# Designing a minibinder for a Streptomyces ANTAR domain protein

The binder covers a largely helical surface on an ANTAR domain-containing protein from an unclassified Streptomyces, where nonpolar patches lie among charged and polar groups.

Target: MTTSREQWARTDGTFETAITRLESRNAQLQQAVDSHAVVDQAIGVLIAVYGLEPAAGFEVLREVSQRTNTKLHAIAATLIGWALGDPLPAQVRQELESAAQVRARCQDVQDQNVSSGQRPRS

Starting binder, 66 residues in three helices: SEEIEEIYRKLLEKLEEILRRNPGKRRVVRHVLGGLNILLRRFAKTGDVEGFERAVERMLRVVERS

Co-folded model of the target and the binder:
């Protein structure tokens, strides 16, 4: 009797209900901003994981797509699946890490120029 | 966990306020909301509160500077 019933019970109501409410709130805000595209969602994952600006996130997807010879939206779907717990294919992971690290370094240089708090109003 | 729920709720409230005050940030908020929903499901499964908190901080930093 050591089935996964305990697993189901621990996620049955309290935590799952709270997650569902938060997901509903998120969906209401997504409707306000018209969030439909798989690529937009994948860029959100890249912002969360690497701190990339949206334009840099798109460039990462494009580079990974080119280097793996895979359609852009298929790469985006792969990253979404990875964020949900699926394994990331090794080639995609290698190309993602390379492309994202280059862009993160560029952003660090830009952030250094801004983070001093000396951006006067022009 | 309670911490993940609180972090998520606080972020949603902040994003809603940002949209209300700065409609020009719709695009970056769109990306963040899409990614947030996906990552919430991942981190809720793993219970990695610190990882989720770091992800949210990166998202907020990007939104604020955009």
């Amino acid at each position: 009797m050591t089935t996964s019933r305990e697993q189901w019970a621990r996620t049955d109501g309290t935590f799952e209900t709270a997650i569902t409410r938060l997901e509903s709130r998120n969906a209401q805000l997504q409707q306000a901003v018209d969030s439909h595209a798989v690529v937009d969602q994948a860029i959100g994952v890249l912002i969360a994981v690497y701190g990339l600006e949206p334009a840099a996130g798109f460039e990462v997807l494009r580079e990974v797509s080119q280097r793996t010879n895979t359609k852009l939206h298929a790469i985006a779907a792969t990253l979404i699946g990875w964020a949900l717990g699926d394994p990331l294919p090794a080639q995609v992971r290698q190309e993602l890490e390379s492309a994202a690290q280059v862009r993160a370094r560029c952003q660090d240089v830009q952030d250094q120029n801004v983070s001093s708090g000396q951006r006067p109003r022009s | 966990s309670e911490e993940i729920e609180e972090i998520y709720r606080k972020l949603l409230e902040k994003l809603e306020e940002i949209l209300r005050r700065n409609p020009g940030k719709r695009r970056v908020v769109r990306h963040v909301l899409g990614g947030l929903n996906i990552l919430l499901r991942r981190f809720a499964k793993t219970g990695d509160v610190e990882g989720f908190e770091r992800a949210v901080e990166r998202m907020l930093r990007v939104v604020e500077r955009s």

All structures and outcomes here are computed from modelled interfaces, not measured. Each variant edits the current lead, initially the starting binder, and is compared with it.

## E16W

Q: Would you keep E16W or drop it?

A: Drop it; predicted binding suffers. In binder helix 1, Glu16 forms a salt bridge with target Arg25 and touches Leu29. Tryptophan cannot pair charges, which may explain why no reliable pose emerges.

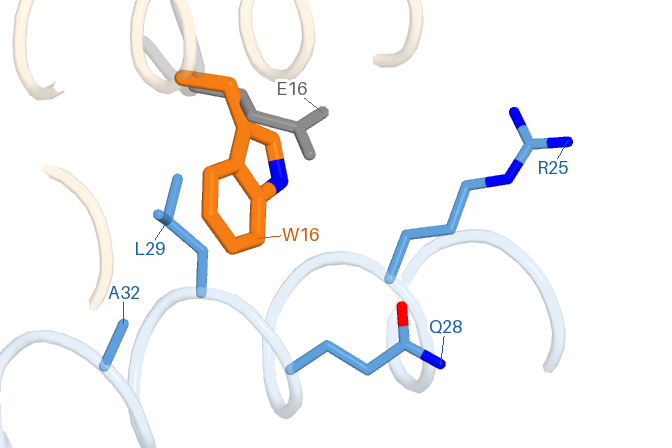
E16W near target Arg25 and Leu29, with the old side chain gray, the new one orange and target residues blue. These views use one predicted model apiece and draw its polar contacts as dashes; the text counts only contacts that most of the models share.

## R30L

Q: Which way does predicted affinity move with R30L?

A: Downward. Arg30, in binder helix 2, lies against target Val33 and Ser35 and pairs with Asp40. Leucine removes that salt bridge, a likely reason the placement becomes uncertain.

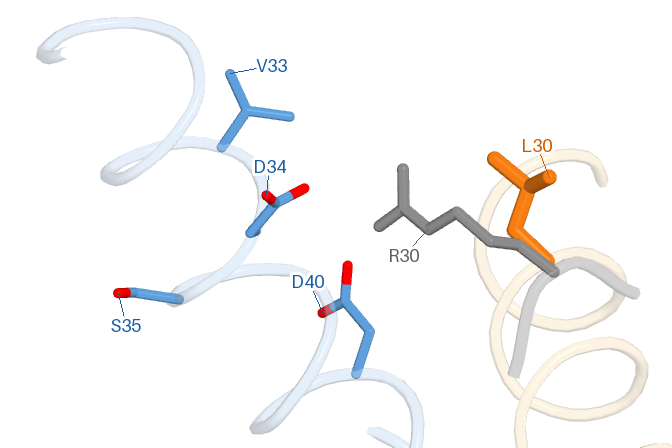
R30L near target Val33, Ser35 and Asp40.

## H31Y+L36K

Q: Is H31Y+L36K a stronger binder, a weaker one, or no change?

A: Stronger, as modelled, and it becomes the current lead. Tyr31 keeps histidine's packing against target Asp40, Ile43 and Pro54 but loses the hydrogen bond to Asp40's backbone. Position 36 goes from grazing target Asn26 to grazing Gln30. Polar links to target Arg25 and Asn26 also disappear, so the contacts leave the gain unexplained.

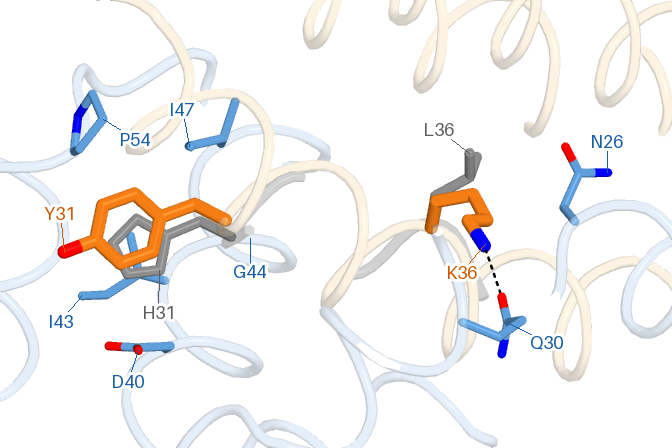
H31Y+L36K with target Gln30, Asp40, Ile43 and Pro54.

## R41S+K45L

Q: Keep R41S+K45L or drop it?

A: Drop it; computed binding weakens. Binder Arg41 rests on target Leu84, which serine hardly reaches. Neither residue at 45 makes lasting contact. The binder shifts and loses packing on target Ile19, Leu22 and Leu29, though either edit could be responsible.

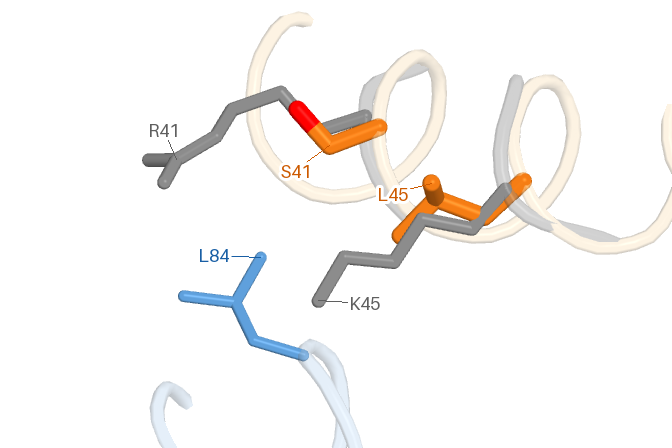
R41S+K45L near target Leu84, with the old binder overlaid on the new pose.

## L19E

Q: Where does L19E take the expected affinity?

A: Upward, making this the current lead. Neither residue at this helix 1 position consistently touches the target. Binder Val62 gains target Leu52, while packing on target Ile19, Leu22 and Leu29 fades. Glutamate may suit an exposed position, but the contacts offer no clear cause.

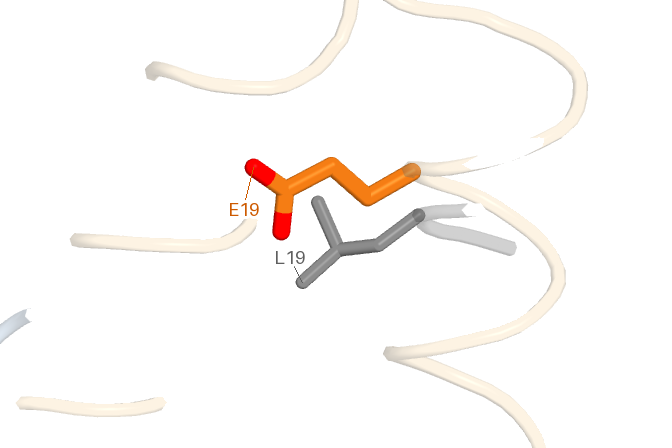
L19E, with no target residue close enough to draw.

## L33I+I38V

Q: Which bin fits L33I+I38V: stronger, weaker or unchanged?

A: Weaker, by prediction. Ile33 reaches target Leu29, where leucine had no stable contact. Val38 retains target Val45, Ile80 and Leu84 but trades Gln41 for Ala83. Binder helix 3 also loses target Leu52 and its salt bridge to Asp111.

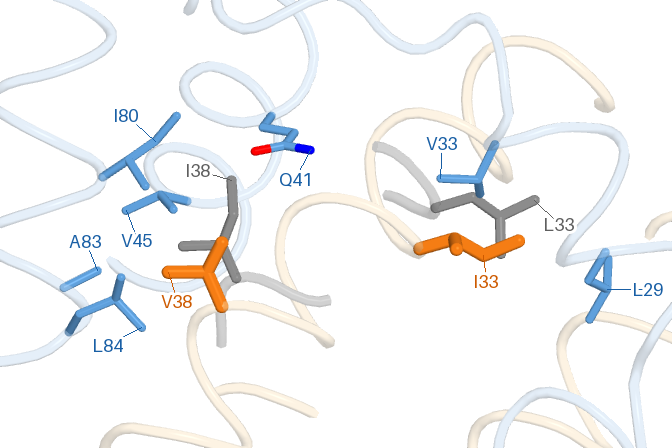
L33I+I38V with target Leu29, Gln41, Val45, Ile80 and Leu84.

## G35Q+V62L

Q: Is G35Q+V62L one to keep or drop?

A: Drop it; modelled binding suffers badly. Binder Gly35 skims target Gln41, Gly44 and Val45, while Val62, in helix 3, sits against target Ile47, Gly51, Leu52 and Glu53. Both replacements add bulk, so crowding could explain the lack of a convincing pose.

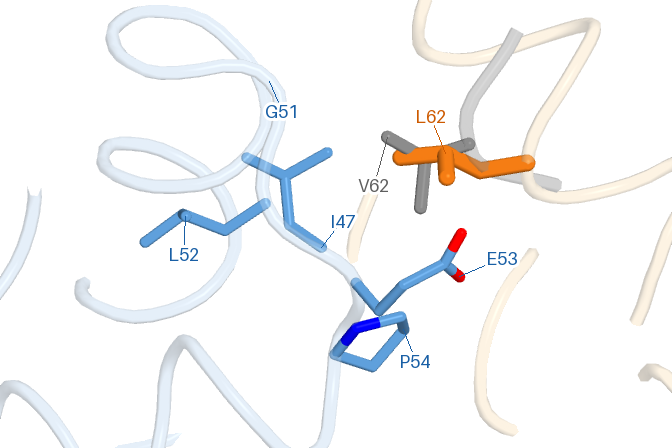
V62L near target Ile47, Gly51, Leu52 and Glu53.

## R42N

Q: In which direction does R42N send predicted affinity?

A: Steeply downward. Binder Arg42 hydrogen-bonds to the backbone of target Trp82 and Ala83, at a helix end where carbonyls typically welcome a positive donor. Short, neutral asparagine only brushes target Ala83 and Gly85. New packing of binder Glu5 on target Phe15 does not compensate.

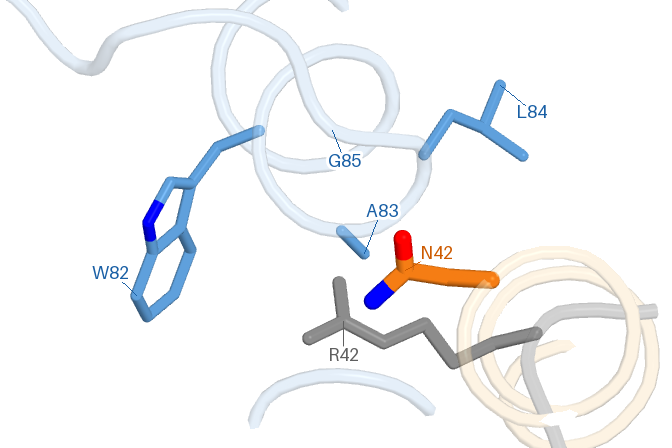
R42N near target Trp82, Ala83 and Gly85.

## I38V

Q: Does I38V alone count as stronger, weaker or unchanged?

A: Weaker, in the model. One carbon smaller, valine still meets target Val45, Ile80 and Leu84 but loses Gln41. Isoleucine probably fills this mostly hydrophobic site better.

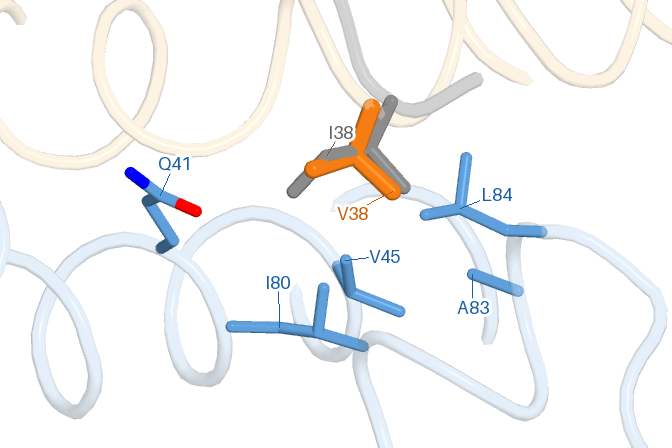
I38V with target Gln41, Val45, Ile80 and Leu84.

## G34A

Q: Would you keep or drop G34A?

A: Keep it as the current lead; predicted binding improves. Binder Gly34 only grazes target Gln41, whereas alanine packs against both Asp40 and Gln41. Its methyl group plausibly fills a small gap and may steady helix 2.

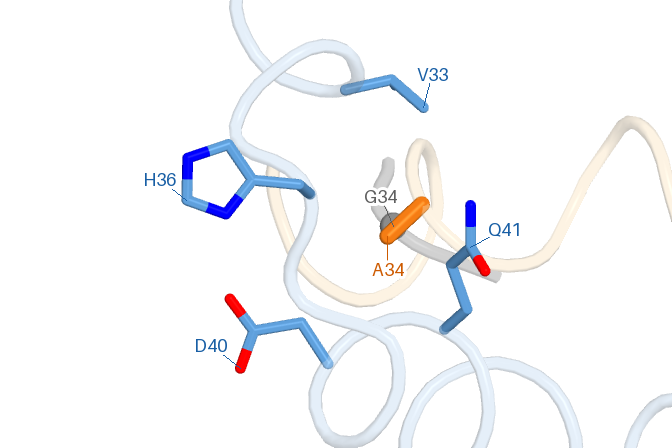
G34A beside target Asp40 and Gln41.

## A34Y+A44V

Q: Which way does computed affinity go with A34Y+A44V?

A: Downward. Tyr34 adds target Val33 and His36 to alanine's contacts, and Val44 reaches target Phe15, where alanine had no steady partner. The broader contact leaves the decline unexplained, although the ring may fit awkwardly.

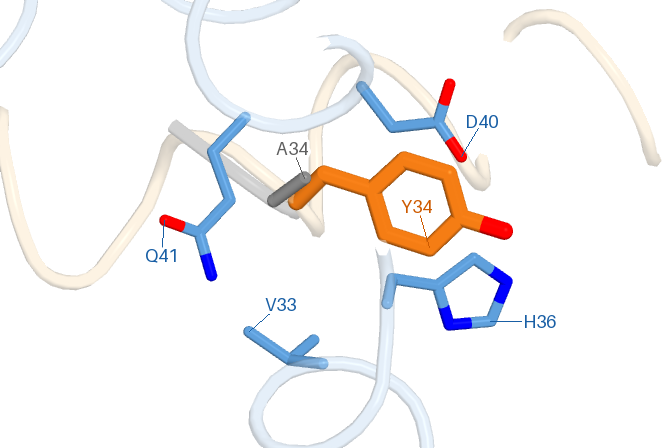
A34Y with target Val33, His36, Asp40 and Gln41.

## I4E+N37I

Q: Sort I4E+N37I: stronger, weaker or no change?

A: Much weaker, as predicted, with no dependable pose. Binder Ile4 has no regular target partner, and Asn37 lightly touches target Glu23 and Gln30. Isoleucine may suit those polar neighbours poorly, but the edits' effects cannot be separated.

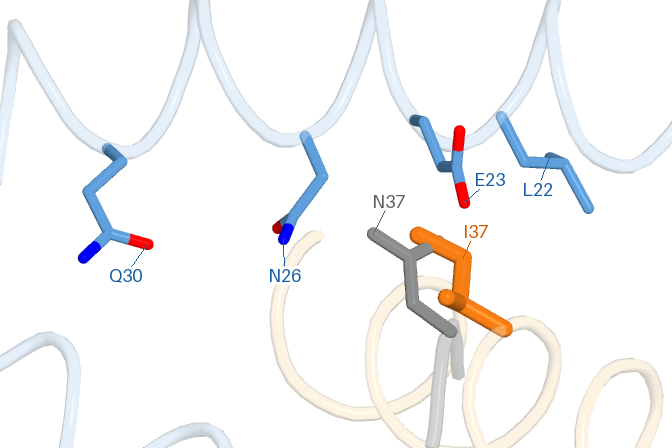
N37I near target Glu23, Asn26 and Gln30.

## A34S+A55Y

Q: Should A34S+A55Y be kept or dropped?

A: Dropped; expected binding suffers. Ser34 preserves alanine's contacts with target Asp40 and Gln41. In binder helix 3, Ala55 skims target Ala48, while tyrosine presses on Ala48 and Val49. The pose moves and binder Arg58 loses its packing on Ala48, perhaps displaced by the ring.

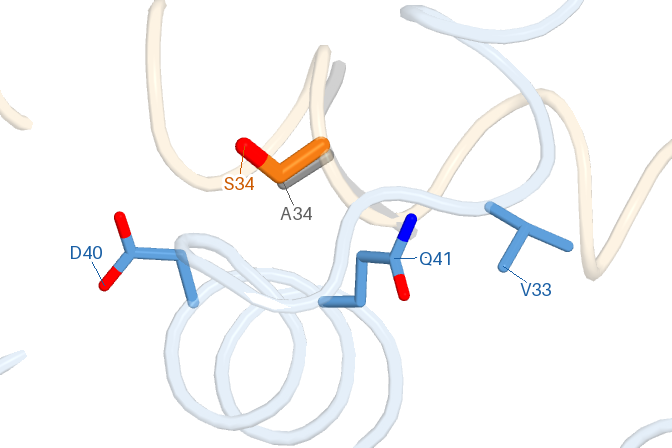
A34S beside target Asp40 and Gln41.

## M59L+V62L

Q: How does modelled affinity respond to M59L+V62L?

A: It falls sharply, and the pose becomes unreliable. Binder Met59 normally covers target Ala48, with Val62 against neighbouring Ile47 and Gly51. Leucine's shape may fit poorly at either site. Both V62L variants fare badly, but neither isolates that edit.

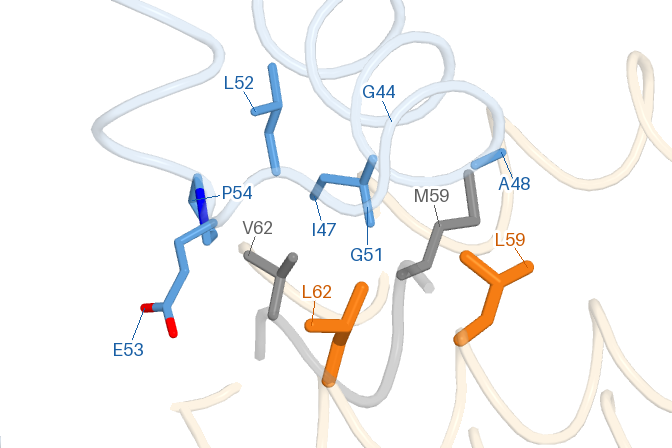
M59L+V62L with target Ile47, Ala48 and Gly51.

## A55L

Q: Does A55L belong under stronger, weaker or unchanged?

A: Weaker, by computation. Leucine turns a light touch on target Ala48 into packing, and binder Arg65 gains a hydrogen bond to target Gly51's backbone. As with tyrosine, however, binder Arg58 loses its packing on Ala48, suggesting that bulk at 55 competes with it.

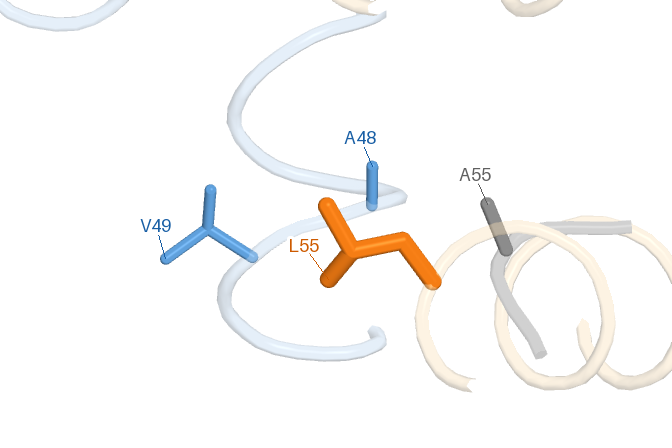
A55L near target Ala48 and Val49.

## L12F+L40H

Q: Would you keep L12F+L40H or let it go?

A: Let it go; predicted binding declines. Binder Leu12 grazes target Asn26, whereas phenylalanine rests on Leu22. His40 meets target Phe15, where leucine had no persistent contact, and binder Met59 gains target Ile47. These additions do not account for the decline.

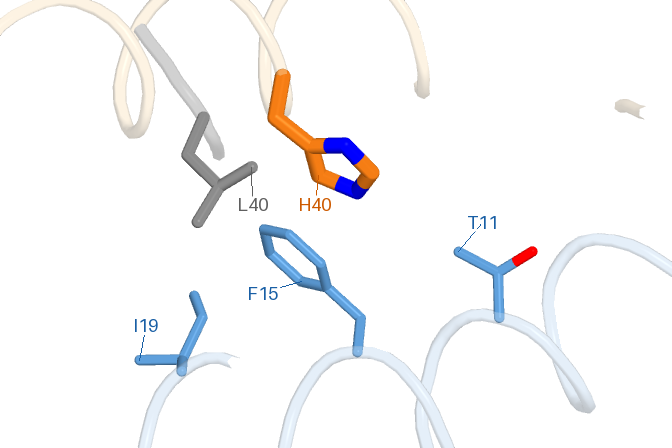
L40H near target Phe15 and Ile19.

## L33W+N37E

Q: Which direction does expected affinity take with L33W+N37E?

A: Upward, so this becomes the current lead. Trp33 gives up leucine's packing on target Leu29 without finding a steady partner. Position 37 swaps faint contacts with target Glu23 and Gln30 for one with Asn26, and binder Val62 loses target Leu52. The contacts reveal no reason for the gain.

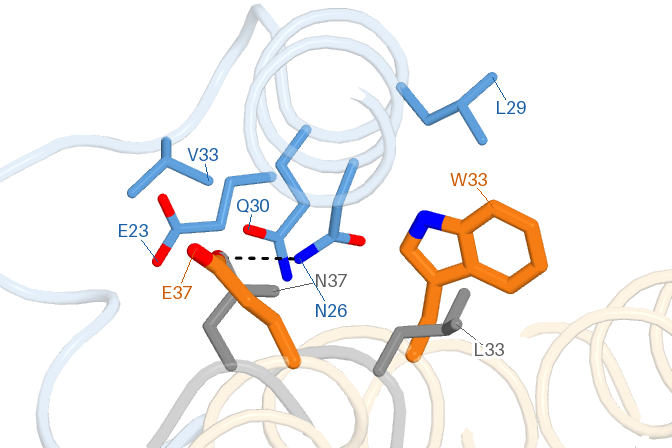
L33W+N37E with target Glu23, Asn26, Leu29 and Gln30.

## I38V+R42N

Q: Is I38V+R42N stronger, weaker or the same?

A: Far weaker, in the prediction. Val38 exchanges target Gln41 for Ala83, and Asn42 bonds to target Ala83's backbone but no longer Trp82's. The binder shifts, gaining target Leu22 while binder Leu39 loses target Val45 and Arg58 loses target Val49. Shortening both side chains probably loosens helix 2's hold.

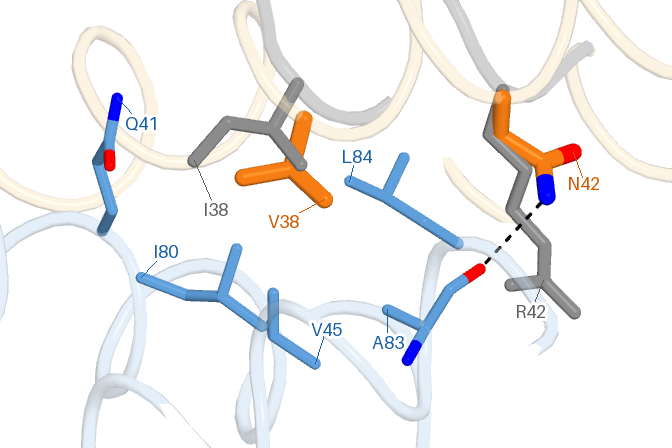
I38V+R42N near target Val45, Ile80, Ala83 and Leu84, with the old binder overlaid on the new pose.

## R42N

Q: On the current lead, would you keep R42N alone or drop it?

A: Drop it; computed binding suffers. Asn42 touches target Ala83 but loses arginine's backbone hydrogen bonds, and binder Leu39 leaves target Val45. The penalty is milder than on the earlier lead, yet again suggests that reach and charge matter here.

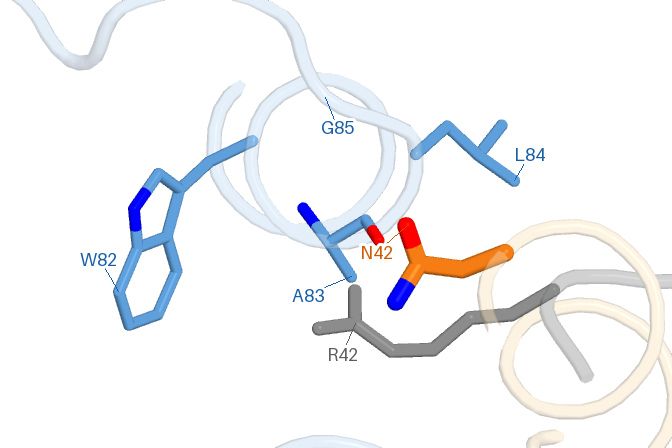
R42N near target Trp82 and Ala83.

## The resulting design

The best design carries L19E+H31Y+L33W+G34A+L36K+N37E. It is predicted to bind far better than the start, with a confidently modelled interface.

Final binder: SEEIEEIYRKLLEKLEEIERRNPGKRRVVRYVWAGKEILLRRFAKTGDVEGFERAVERMLRVVERS

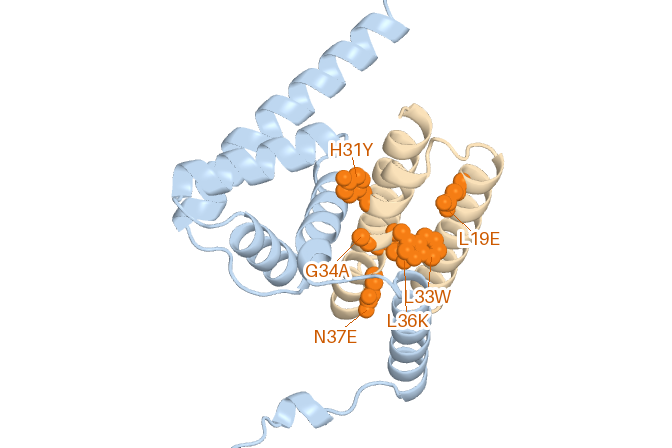
The whole final complex, with the target pale blue, the binder pale orange and changed side chains as orange spheres.

## What this target wants

The predictions favor an interface centred on binder helix 2. Position 38 suits isoleucine against target Val45, Ile80 and Leu84, and position 34 suits a small alanine against target Asp40 and Gln41. Arginine is preferred at 30, pairing with target Asp40, and at 42, reaching the backbone of target Trp82 and Ala83. Binder Tyr31 covers target Ile43 and Pro54, and Arg41 rests on target Leu84, though neither was tested alone.

In helix 3, the models favor a small residue at 55, apparently leaving room for Arg58 and Met59 on target Ala48. Binder Val62 lies against target Ile47 and Gly51, and Arg65 pairs with target Asp111. In helix 1, glutamate is preferred over tryptophan at 16 and over leucine at 19.

The predictions argue against shortening 38 or 42, removing the charge at 30, or enlarging 55. Less certain warnings, drawn from paired edits, concern bulk at 34, 35 and 62 and isoleucine at 37. Extra contact alone is a poor guide to predicted affinity on this surface.